Reading an antibody interface with acyl carrier protein

A lone tyrosine stands out among the leucines and acidic side chains of this site, a largely helical surface on the acyl carrier protein of Pedobacter steynii. The binder is an antibody Fv. Every structure and every verdict on binding here comes from computation, and none from measurement.

The target: MKKLTETDLMVLDSILEACPTEKVERYLAPGASLADDLGLSRHEINLIGFTVEQELQYRGFPALTDEQILSWEKVQDIIDAVVGITAANSK

The starting design: VH: EVQLVESGGGLVQPGRSLRLSCTTSGFNIRLYRMSWFRQAPGKGLEWVGFILVAFGEVTAEYAAFVKGRFTISRDDSRSIAYLQMTSLKPEDTAVYYCSRSRFSRFRSQYWGQGTLVTVSS VL: DILMTQTPLSLSVTPGQPASISCKSSQSVVSSDGINKLYWYLQKPGQSPQLLIYEASNRASGVPERFSGSGSGTDFTLKIRRVEAEDVGVYYCMQAFTTSWTFGQGTKVEIK

Here is the predicted structure of the unmutated complex.
């Protein structure tokens, strides 16, 4: 992915706002494992999910489901979830 | 507390170079888009350019009137953003401001006090 | 570049009266996710610019409720319900929709 999308930037802001740890700042990439590469706990992943939900609601999109947030393993999973919501609800 | 302080302005002759510094404190510069703006005496605001680093990718963009002459960079360990200006022209005379914003929801709420650059013979 | 046109360029207001400033863009500044990339700044005499409104209608932190922004797409308005002496200065709109950000010409607000 050479050019960053608005979704990429929104997800990046949400992760960094929720969890600005040294590992996140150093290793953040779409293929990064949330637990293994970024060292995030379930609580921290849930906090990211909450932050993404607030951004989606601000932009007029549906909230994430708990099932979606629980399924995330990699940063790309978060990006894909947001893409799925925004594409299905395009204005 | 969030602070940005511009420095390095002064009087320079046309065709010369000058580097401005934006010294920051109270935040991690890596988490933000760092922008430069300017305002010629008695004139309106102009955007000069920005830099951000996301997903290991450096993105820097510049206004057309400075492209090829100005370069924005940053030193994350010192919390400083730079504006390197070359081939300066009299129309580059302005107060230069730095500012920070988030990557996605642009919100340049924090600005420095500005540093004056005068390009004159 | 997107041209941002402000009207009026100058406004003289009696304290306590409303003021309204128009900003029109040469093309839409709404991003694909529905965000109007339109911003209002105030530059008081001798000061750095301060953000008043972001993304068309959101007041920045510490901005009095008398300021409001509205509009979408290409037509945007900043309103001051009751102008106070401290509101004097130059108001700018700015778009951040493209990678080449641009400002309006500015609207100077004075107290008569």
């Amino acid at each position: 992915m050479k050019k960053l999308t608005e979704t990429d930037l929104m997800v990046l802001d949400s992760i960094l706002e929720a969890c600005p740890t040294e590992k996140v700042e150093r290793y953040l990439a779409p293929g990064a494992s949330l637990a293994d590469d970024l060292g995030l706990s379930r609580h921290e992943i849930n906090l990211i999910g909450f932050t993404v939900e607030q951004e989606l609601q601000y932009r007029g999109f549906p909230a994430l489901t708990d099932e979606q947030i629980l399924s995330w393993e990699k940063v790309q999973d978060i990006i894909d979830a947001v893409v799925g919501i925004t594409a299905a609800n395009s204005k | 507390e969030v602070q940005l302080v511009e420095s390095g302005g002064g009087l320079v002759q046309p065709g010369r170079s000058l580097r401005l510094s934006c010294t920051t404190s109270g935040f991690n510069i890596r988490l933000y888009r760092m922008s430069w703006f300017r305002q010629a005496p008695g004139k309106g605001l102009e955007w000069v350019g920005f830099i951000l680093v996301a997903f290991g990718e450096v993105t820097a963009e510049y206004a057309a009137f400075v492209k090829g002459r100005f370069t924005i960079s940053r030193d994350d360990s010192r919390s400083i953003a730079y504006l390197q200006m070359t081939s300066l022209k009299p129309e580059d005379t302005a107060v230069y401001y730095c500012s920070r914003s988030r990557f996605s929801r642009f919100r340049s709420q924090y600005w420095g006090q500005g540093t004056l650059v005068t390009v004159s013979s | 570049d997107i041209l941002m046109t402000q009207t009026p360029l100058s406004l003289s207001v009696t304290p306590g009266q409303p003021a309204s400033i128009s900003c029109k863009s040469s093309q839409s500044v709404v991003s694909s996710d529905g965000i109007n990339k339109l911003y209002w700044y105030l530059q008081k005499p001798g000061q750095s610019p301060q953000l008043l409104i972001y993304e068309a209608s959101n007041r920045a932190s510490g901005v009095p409720e008398r300021f409001s922004g509205s509009g979408s797409g290409t037509d945007f308005t900043l309103k001051i319900r009751r102008v106070e002496a401290e509101d004097v200065g130059v108001y700018y709109c700015m778009q951040a929709f493209t990678t080449s950000w641009t400002f309006g010409q500015g609207t100077k607000v004075e107290i008569k």

The prefixes H: and L: mark the binder's heavy and light chains, each numbered sequentially, and residues without a prefix belong to the target. At the start, the light chain meets that tyrosine, Tyr58, and its neighbour Arg59. CDR-H3 lies along the helix carrying Leu9, Leu12 and Asp13, CDR-H2 sits by Leu4 and Pro30, and CDR-H1 reaches Glu25. Each step mutates the best design so far, the incumbent, and is judged against it.

1. Is the binder predicted to bind better with H:R102W? No, worse. In CDR-H3, arginine rests against Asp13, and tryptophan extends that contact to Leu16 and Glu17. Although CDR-H1 gains some contacts, H:Asn28 loses its hydrogen bond to Glu25, and H:Ser104 lets go of Glu6 and Met10. The extra surface may not repay the loss of a positive charge beside an acidic patch.

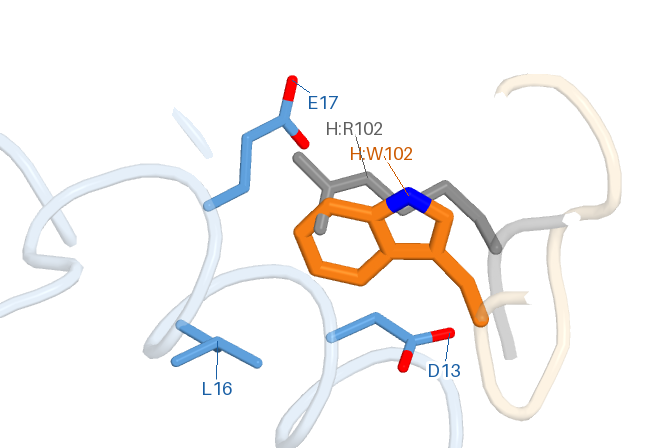
H:R102W beside Asp13, Leu16 and Glu17, with the old side chain gray, the new one orange and the target's residues blue. In every panel, a dashed line is a polar contact in that particular model; the text follows the consensus of the predictions, so the two can differ.

2. What is H:F103L likely to do to binding? Likely diminish it. Leucine at this CDR-H3 position keeps phenylalanine's packing against Leu9 and Leu12 and its backbone hydrogen bond to Asp13. Farther off, Glu25 trades a hydrogen bond with H:Asn28 for one with H:Arg30. These contacts offer no clear explanation.

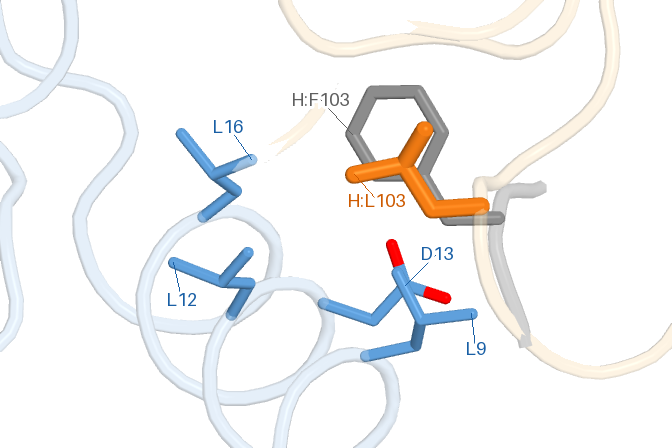
H:F103L with Leu9, Leu12, Asp13 and Leu16.

3. After H:F55L/L:D33Y, does predicted binding go down? Yes, it goes down. H:Phe55, in CDR-H2, nestles among Leu4, Asp8, Leu12, Leu28, Ala29, Pro30 and Ile79, while leucine reaches only Leu4, Leu28 and Ala29. In CDR-L1, tyrosine gives up aspartate's salt bridge to Arg59, though it removes a like-charge clash with Glu6 and adds contacts with Thr7, Phe61 and Thr86. An underfilled pocket or the lost bridge could be responsible.

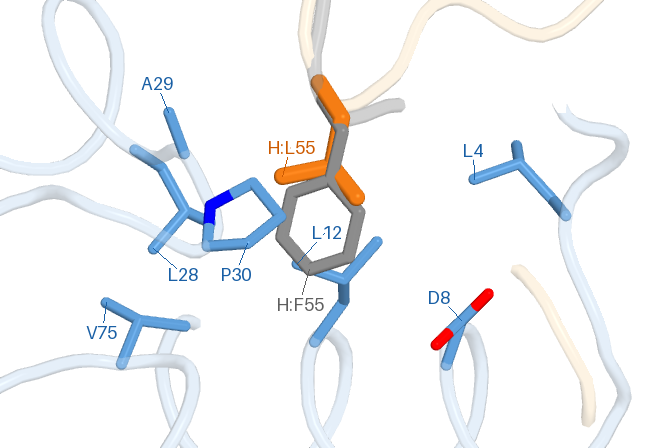
H:F55L among Leu4, Asp8, Leu12, Leu28, Ala29 and Pro30.

4. Is binding predicted to improve with H:R102E/H:F103S/H:R105Y? No, it is far worse, and the complex cannot be modelled reliably. The old CDR-H3 residues touch Asp13, cover Leu9 and Leu12, and form a salt bridge with Glu55. The variant would bring an acid up to an acid, uncover the leucines and remove the bridge, and any of these might hurt.

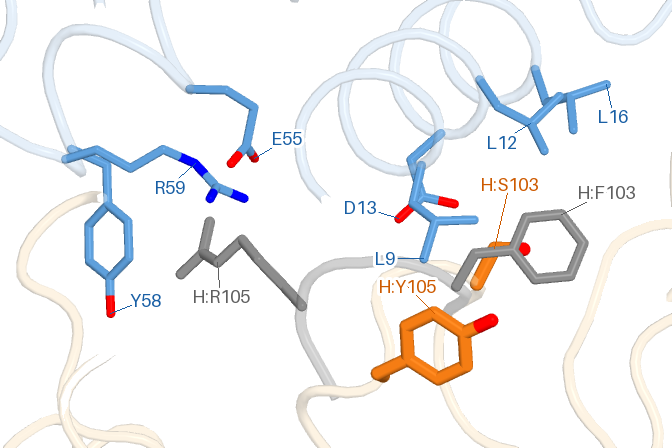
H:R105Y and H:F103S laid onto the incumbent's pose, near Leu9, Leu12, Asp13, Glu55 and Tyr58.

5. What is H:F55M likely to do to binding? Likely weaken it. Methionine holds on to Leu4, Leu12, Ala29 and Pro30 but misses Asp8, Leu28 and Ile79. Since this mutation comes alone, it suggests that being hydrophobic is not enough here: a broad, rigid ring seems to fill the pocket better than a slender chain.

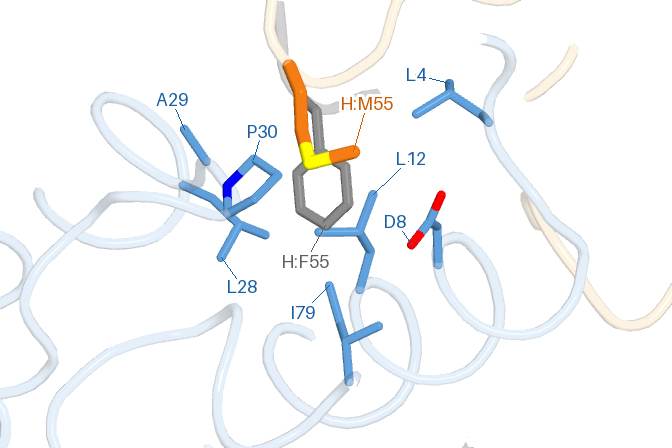
H:F55M with Leu4, Asp8, Leu12, Leu28, Ala29, Pro30 and Ile79.

6. After H:R30S/H:R102P/L:E55K, is binding expected to fall? Yes, steeply, and no dependable pose emerges. In the incumbent, H:Arg30 forms a salt bridge with Glu25, H:Arg102 touches Asp13, and L:Glu55 in CDR-L2 hydrogen-bonds to Tyr58. Serine cannot form that bridge, proline may distort CDR-H3, and lysine reverses a charge near Arg59. Their effects cannot be separated.

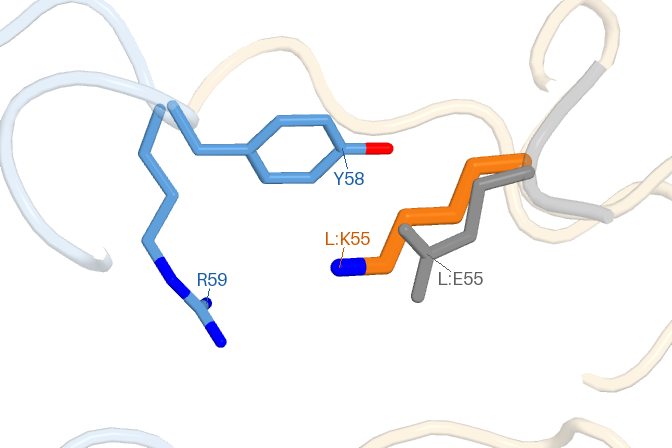
L:E55K laid onto the incumbent's pose, beside Tyr58 and Arg59.

7. Does the model bind the target better with L:I35R? No, far worse, with no trustworthy placement of the binder. The isoleucine in CDR-L1 lies against Tyr58 and Arg59. A long, positive side chain there would plausibly spoil the fit and repel Arg59, even though the target is acidic overall.

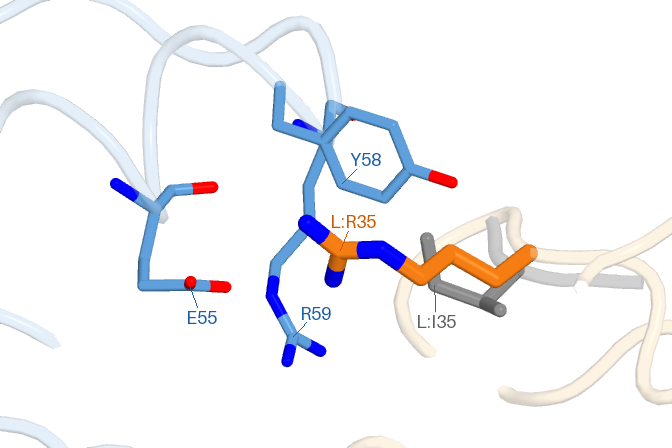
L:I35R laid onto the incumbent's pose, near Glu55, Tyr58 and Arg59.

8. What is H:E57Q likely to do to binding? Likely enhance it. The CDR-H2 glutamate only grazes Met1 and Lys2, whereas glutamine settles against Met1 and Leu4 and hydrogen-bonds to the backbone of Lys2. A neutral amide can donate a hydrogen bond and is easier to bury than a carboxylate, which may explain the gain. This variant becomes the incumbent.

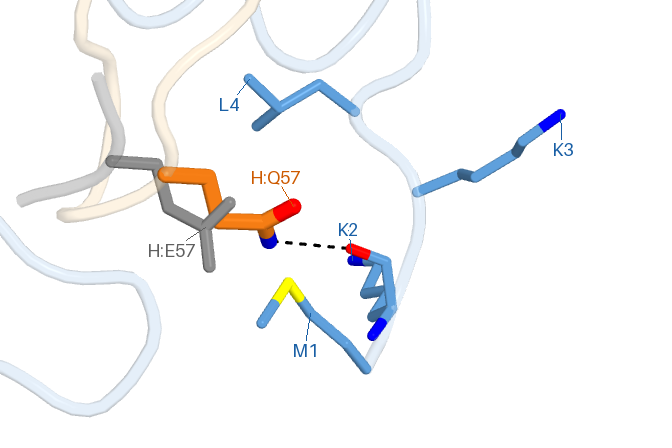
H:E57Q beside Met1, Lys2, Lys3 and Leu4.

9. After H:F103I/L:N58I, does predicted binding drop? Yes, sharply, and the pose is too uncertain to read. H:Phe103 covers Leu9, Leu12 and Asp13, while L:Asn58 in CDR-L2 hydrogen-bonds to Tyr58. Isoleucine changes the shape of the first and cannot supply the side-chain bond of the second, so either or both may matter.

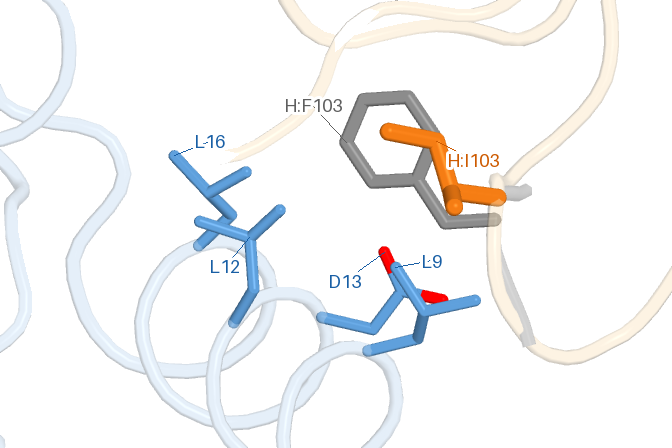
H:F103I with Leu9, Leu12, Asp13 and Leu16.

10. Is the binder predicted to do better with H:L31M? No, about the same. Methionine in CDR-H1 touches Leu16 and Glu25 just as leucine does. H:Arg102 gains a salt bridge to Asp13, while H:Arg30 loses its bond to the backbone of Glu25. The position seems to tolerate either nonpolar chain, and the incumbent stays.

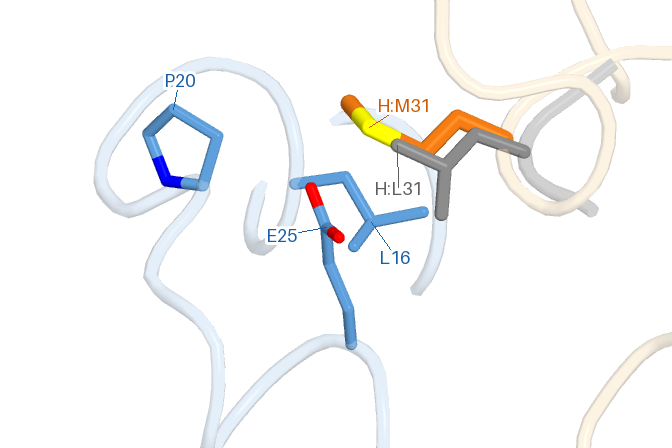
H:L31M near Leu16, Pro20 and Glu25.

11. What is H:R30K/H:F55L/H:S104G likely to do to binding? Likely diminish it. Lysine fails to keep arginine's hold on the backbone of Glu25, and leucine reaches only Leu4, Leu12 and Pro30 in the pocket. Glycine retains the backbone bond to Asp13 but sheds serine's contacts with Leu9, Met10 and Arg59. All three sites thin out, so none can be singled out.

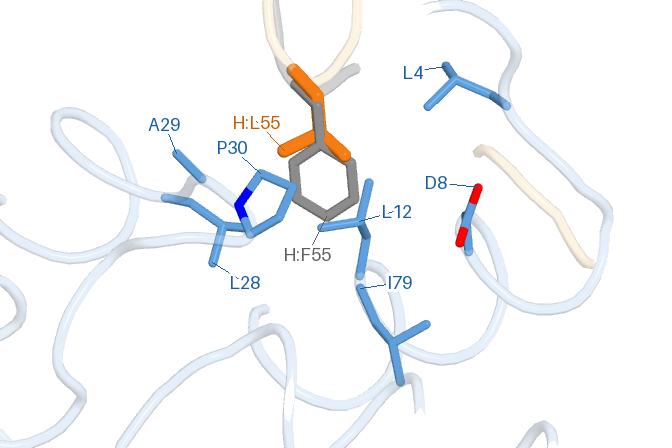
H:F55L with Leu4, Asp8, Leu12, Leu28, Ala29, Pro30 and Ile79.

12. After H:R102K/H:R105T/L:T99V, does predicted binding go down? No, it goes up instead. Lysine rests on Asp13 as arginine did. Threonine abandons Glu55 and Tyr58 and merely brushes Asp13, and position 99 in CDR-L3 has no lasting target contact before or after. Meanwhile H:Ser104 exchanges its hydrogen bond to Arg59 for another to Asp13, and L:Asn58 closes up against Tyr58. CDR-H3 may be seated better, though no single mutation can be credited. All three pass into the new incumbent.

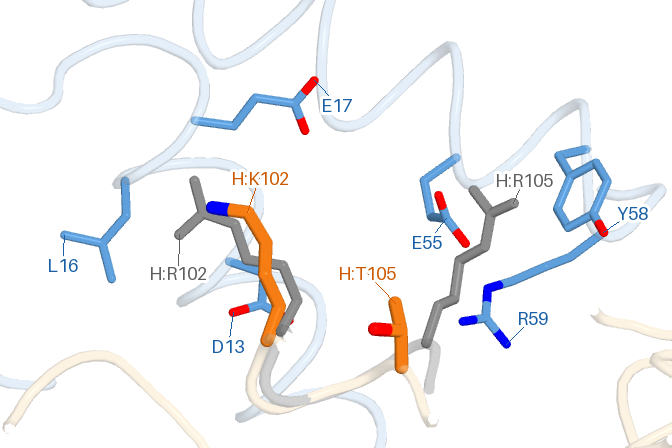
H:R105T and H:R102K with Asp13, Leu16, Glu17, Glu55, Tyr58 and Arg59.

13. Is binding predicted to be stronger with H:F55K? No, it is far weaker, and no credible pose is found. Lysine would put a charge where the ring sits among Leu4, Leu12, Pro30 and Ile79. Burying it is probably costly, even with Asp8 nearby.

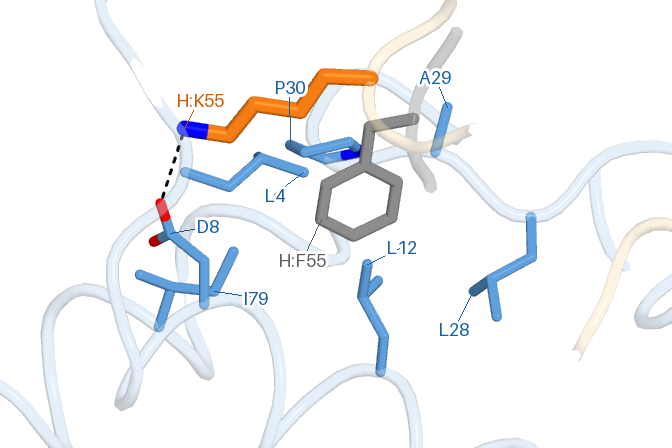
H:F55K among Leu4, Asp8, Leu12, Leu28, Ala29, Pro30 and Ile79.

14. What is H:F103I/H:S108A likely to do to binding? Likely reduce it. Isoleucine keeps Leu9, Leu12 and the backbone bond to Asp13 but no longer packs against that aspartate. Position 108, later in CDR-H3, stays clear of the target. The decline comes despite new contacts elsewhere, including a salt bridge from L:Lys37 to Glu6. Isoleucine's early branch may fit poorly, or alanine may alter the loop.

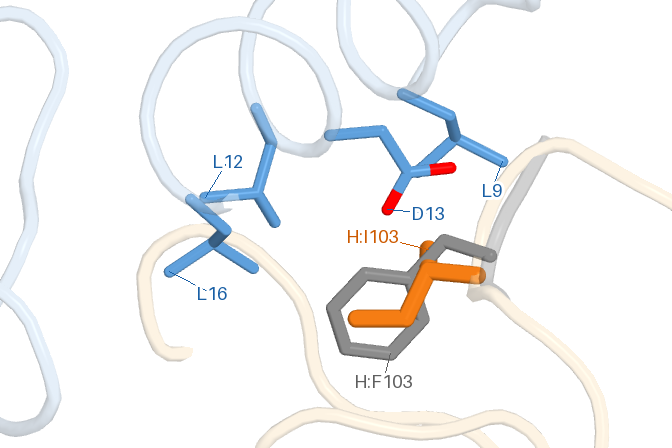
H:F103I beside Leu9, Leu12, Asp13 and Leu16.

15. After H:F55T/H:T105S/L:D33Q, is binding expected to decline? Yes, greatly, and the complex has no reliable model. Threonine is much smaller than the ring it replaces in the pocket, glutamine cannot keep the salt bridge to Arg59, and serine replaces a residue that only skims Asp13. Steps 5 and 13 make the lost ring a natural suspect, without proving the case.

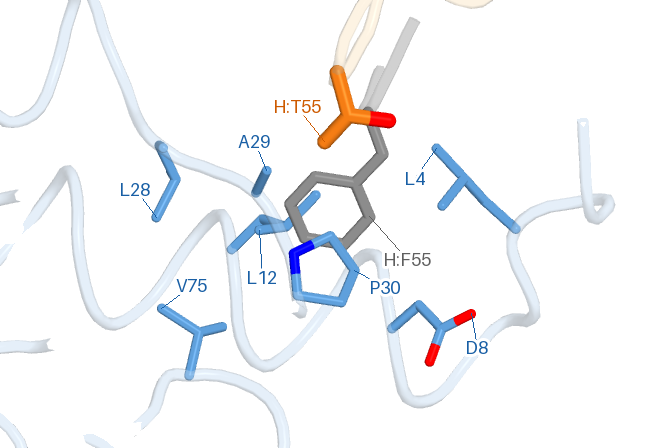
H:F55T with Leu4, Asp8, Leu12, Leu28, Ala29 and Pro30.

16. Is the binder predicted to bind better with H:K102R? No, worse. Restoring arginine keeps the contact with Asp13 and even adds a hydrogen bond to its backbone, while H:Phe55 slips away from Leu28. The contacts do little to explain the result, but this reversal isolates one part of step 12: in this setting, lysine is preferred.

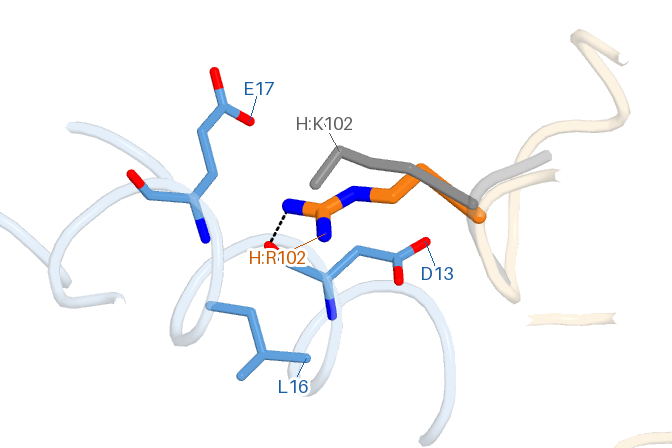
H:K102R near Asp13, Leu16 and Glu17.

17. What is H:L31F/H:F103L likely to do to binding? Likely enhance it. H:Phe31 inherits the contacts with Leu16 and Glu25, and H:Leu103 keeps those with Leu9, Leu12 and Asp13. H:Arg107 gains a salt bridge to Glu55, and L:Asp33 eases away from Glu6, though H:Phe55 loses Leu28. Recall that H:F103L alone was unfavorable in step 2. The new ring at 31 may complement it, or the mutations adopted since may have changed what fits. The pair joins the incumbent.

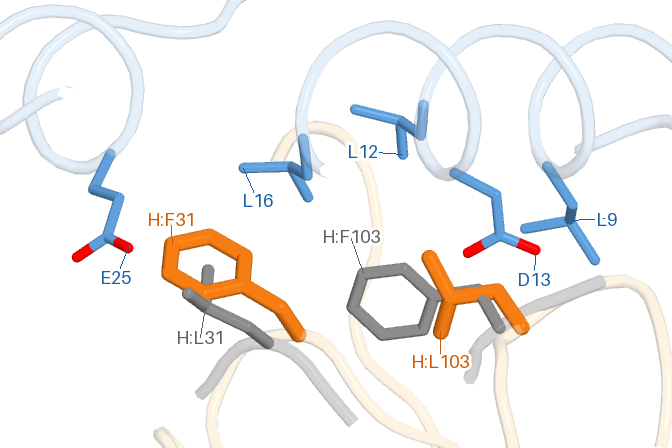
H:F103L and H:L31F with Leu9, Leu12, Asp13, Leu16 and Glu25.

18. After L:S31N, does predicted binding go down? No, it stays level. Neither serine nor asparagine at this CDR-L1 position keeps in touch with the target, which probably explains the indifference. H:Leu103 loses its packing against Asp13 without evident cost, and the incumbent stands.

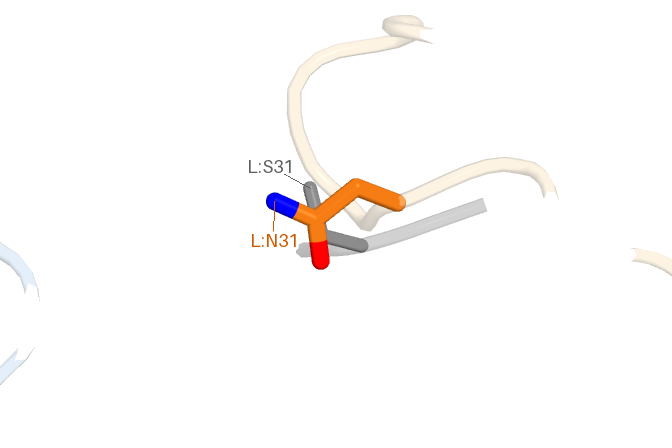
L:S31N, with no target residue close enough to be drawn.

The best design is therefore the one from step 17, carrying H:L31F/H:E57Q/H:R102K/H:F103L/H:R105T/L:T99V. Its interface is modelled with confidence, and its predicted binding is far better than that of the start.

The final design: VH: EVQLVESGGGLVQPGRSLRLSCTTSGFNIRFYRMSWFRQAPGKGLEWVGFILVAFGQVTAEYAAFVKGRFTISRDDSRSIAYLQMTSLKPEDTAVYYCSRSKLSTFRSQYWGQGTLVTVSS VL: DILMTQTPLSLSVTPGQPASISCKSSQSVVSSDGINKLYWYLQKPGQSPQLLIYEASNRASGVPERFSGSGSGTDFTLKIRRVEAEDVGVYYCMQAFTVSWTFGQGTKVEIK

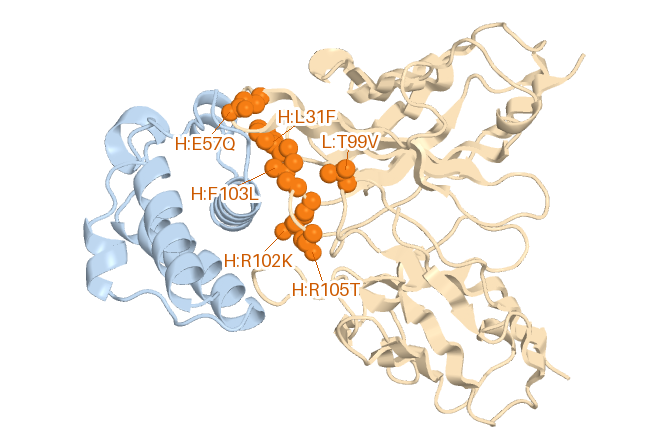
The whole final complex, with the target pale blue, the binder pale orange and the side chains that differ from the start as orange spheres.

So what does this target want? The predictions favor phenylalanine at H:55, filling the pocket formed by Leu4, Leu12, Pro30 and Ile79, with a neutral glutamine at H:57 to bond to the backbone of Lys2. Along the helix they favor lysine at H:102, which in the final model touches Asp13 and forms a salt bridge with Glu17. They also favor a hydrophobic side chain at H:103 over Leu9 and Leu12, and the best design keeps H:Ser104 bonded to Asp13. Leucine at H:103 does well in the company of phenylalanine at H:31, a position that covers Leu16 and accepts several nonpolar shapes.

Around Tyr58, the favored arrangement has nonpolar L:Ile35 against the ring and L:Glu55 and L:Asn58 supplying hydrogen bonds. Nearby, L:Asp33 pairs with Arg59 and H:Arg107 with Glu55, while H:Asn28 and H:Arg30 hold Glu25 on the other side. Apart from L:Ile35, these residues were changed only in combination or not at all, so their individual worth is less certain.

The predictions argue against a slimmer or charged side chain at H:55, arginine at L:35 and tryptophan at H:102, and every variant that removes the positive charge at H:102 fares worse. They also warn against judging by contacts alone, since a side chain can touch more of this target and still leave the design predicted to bind less well.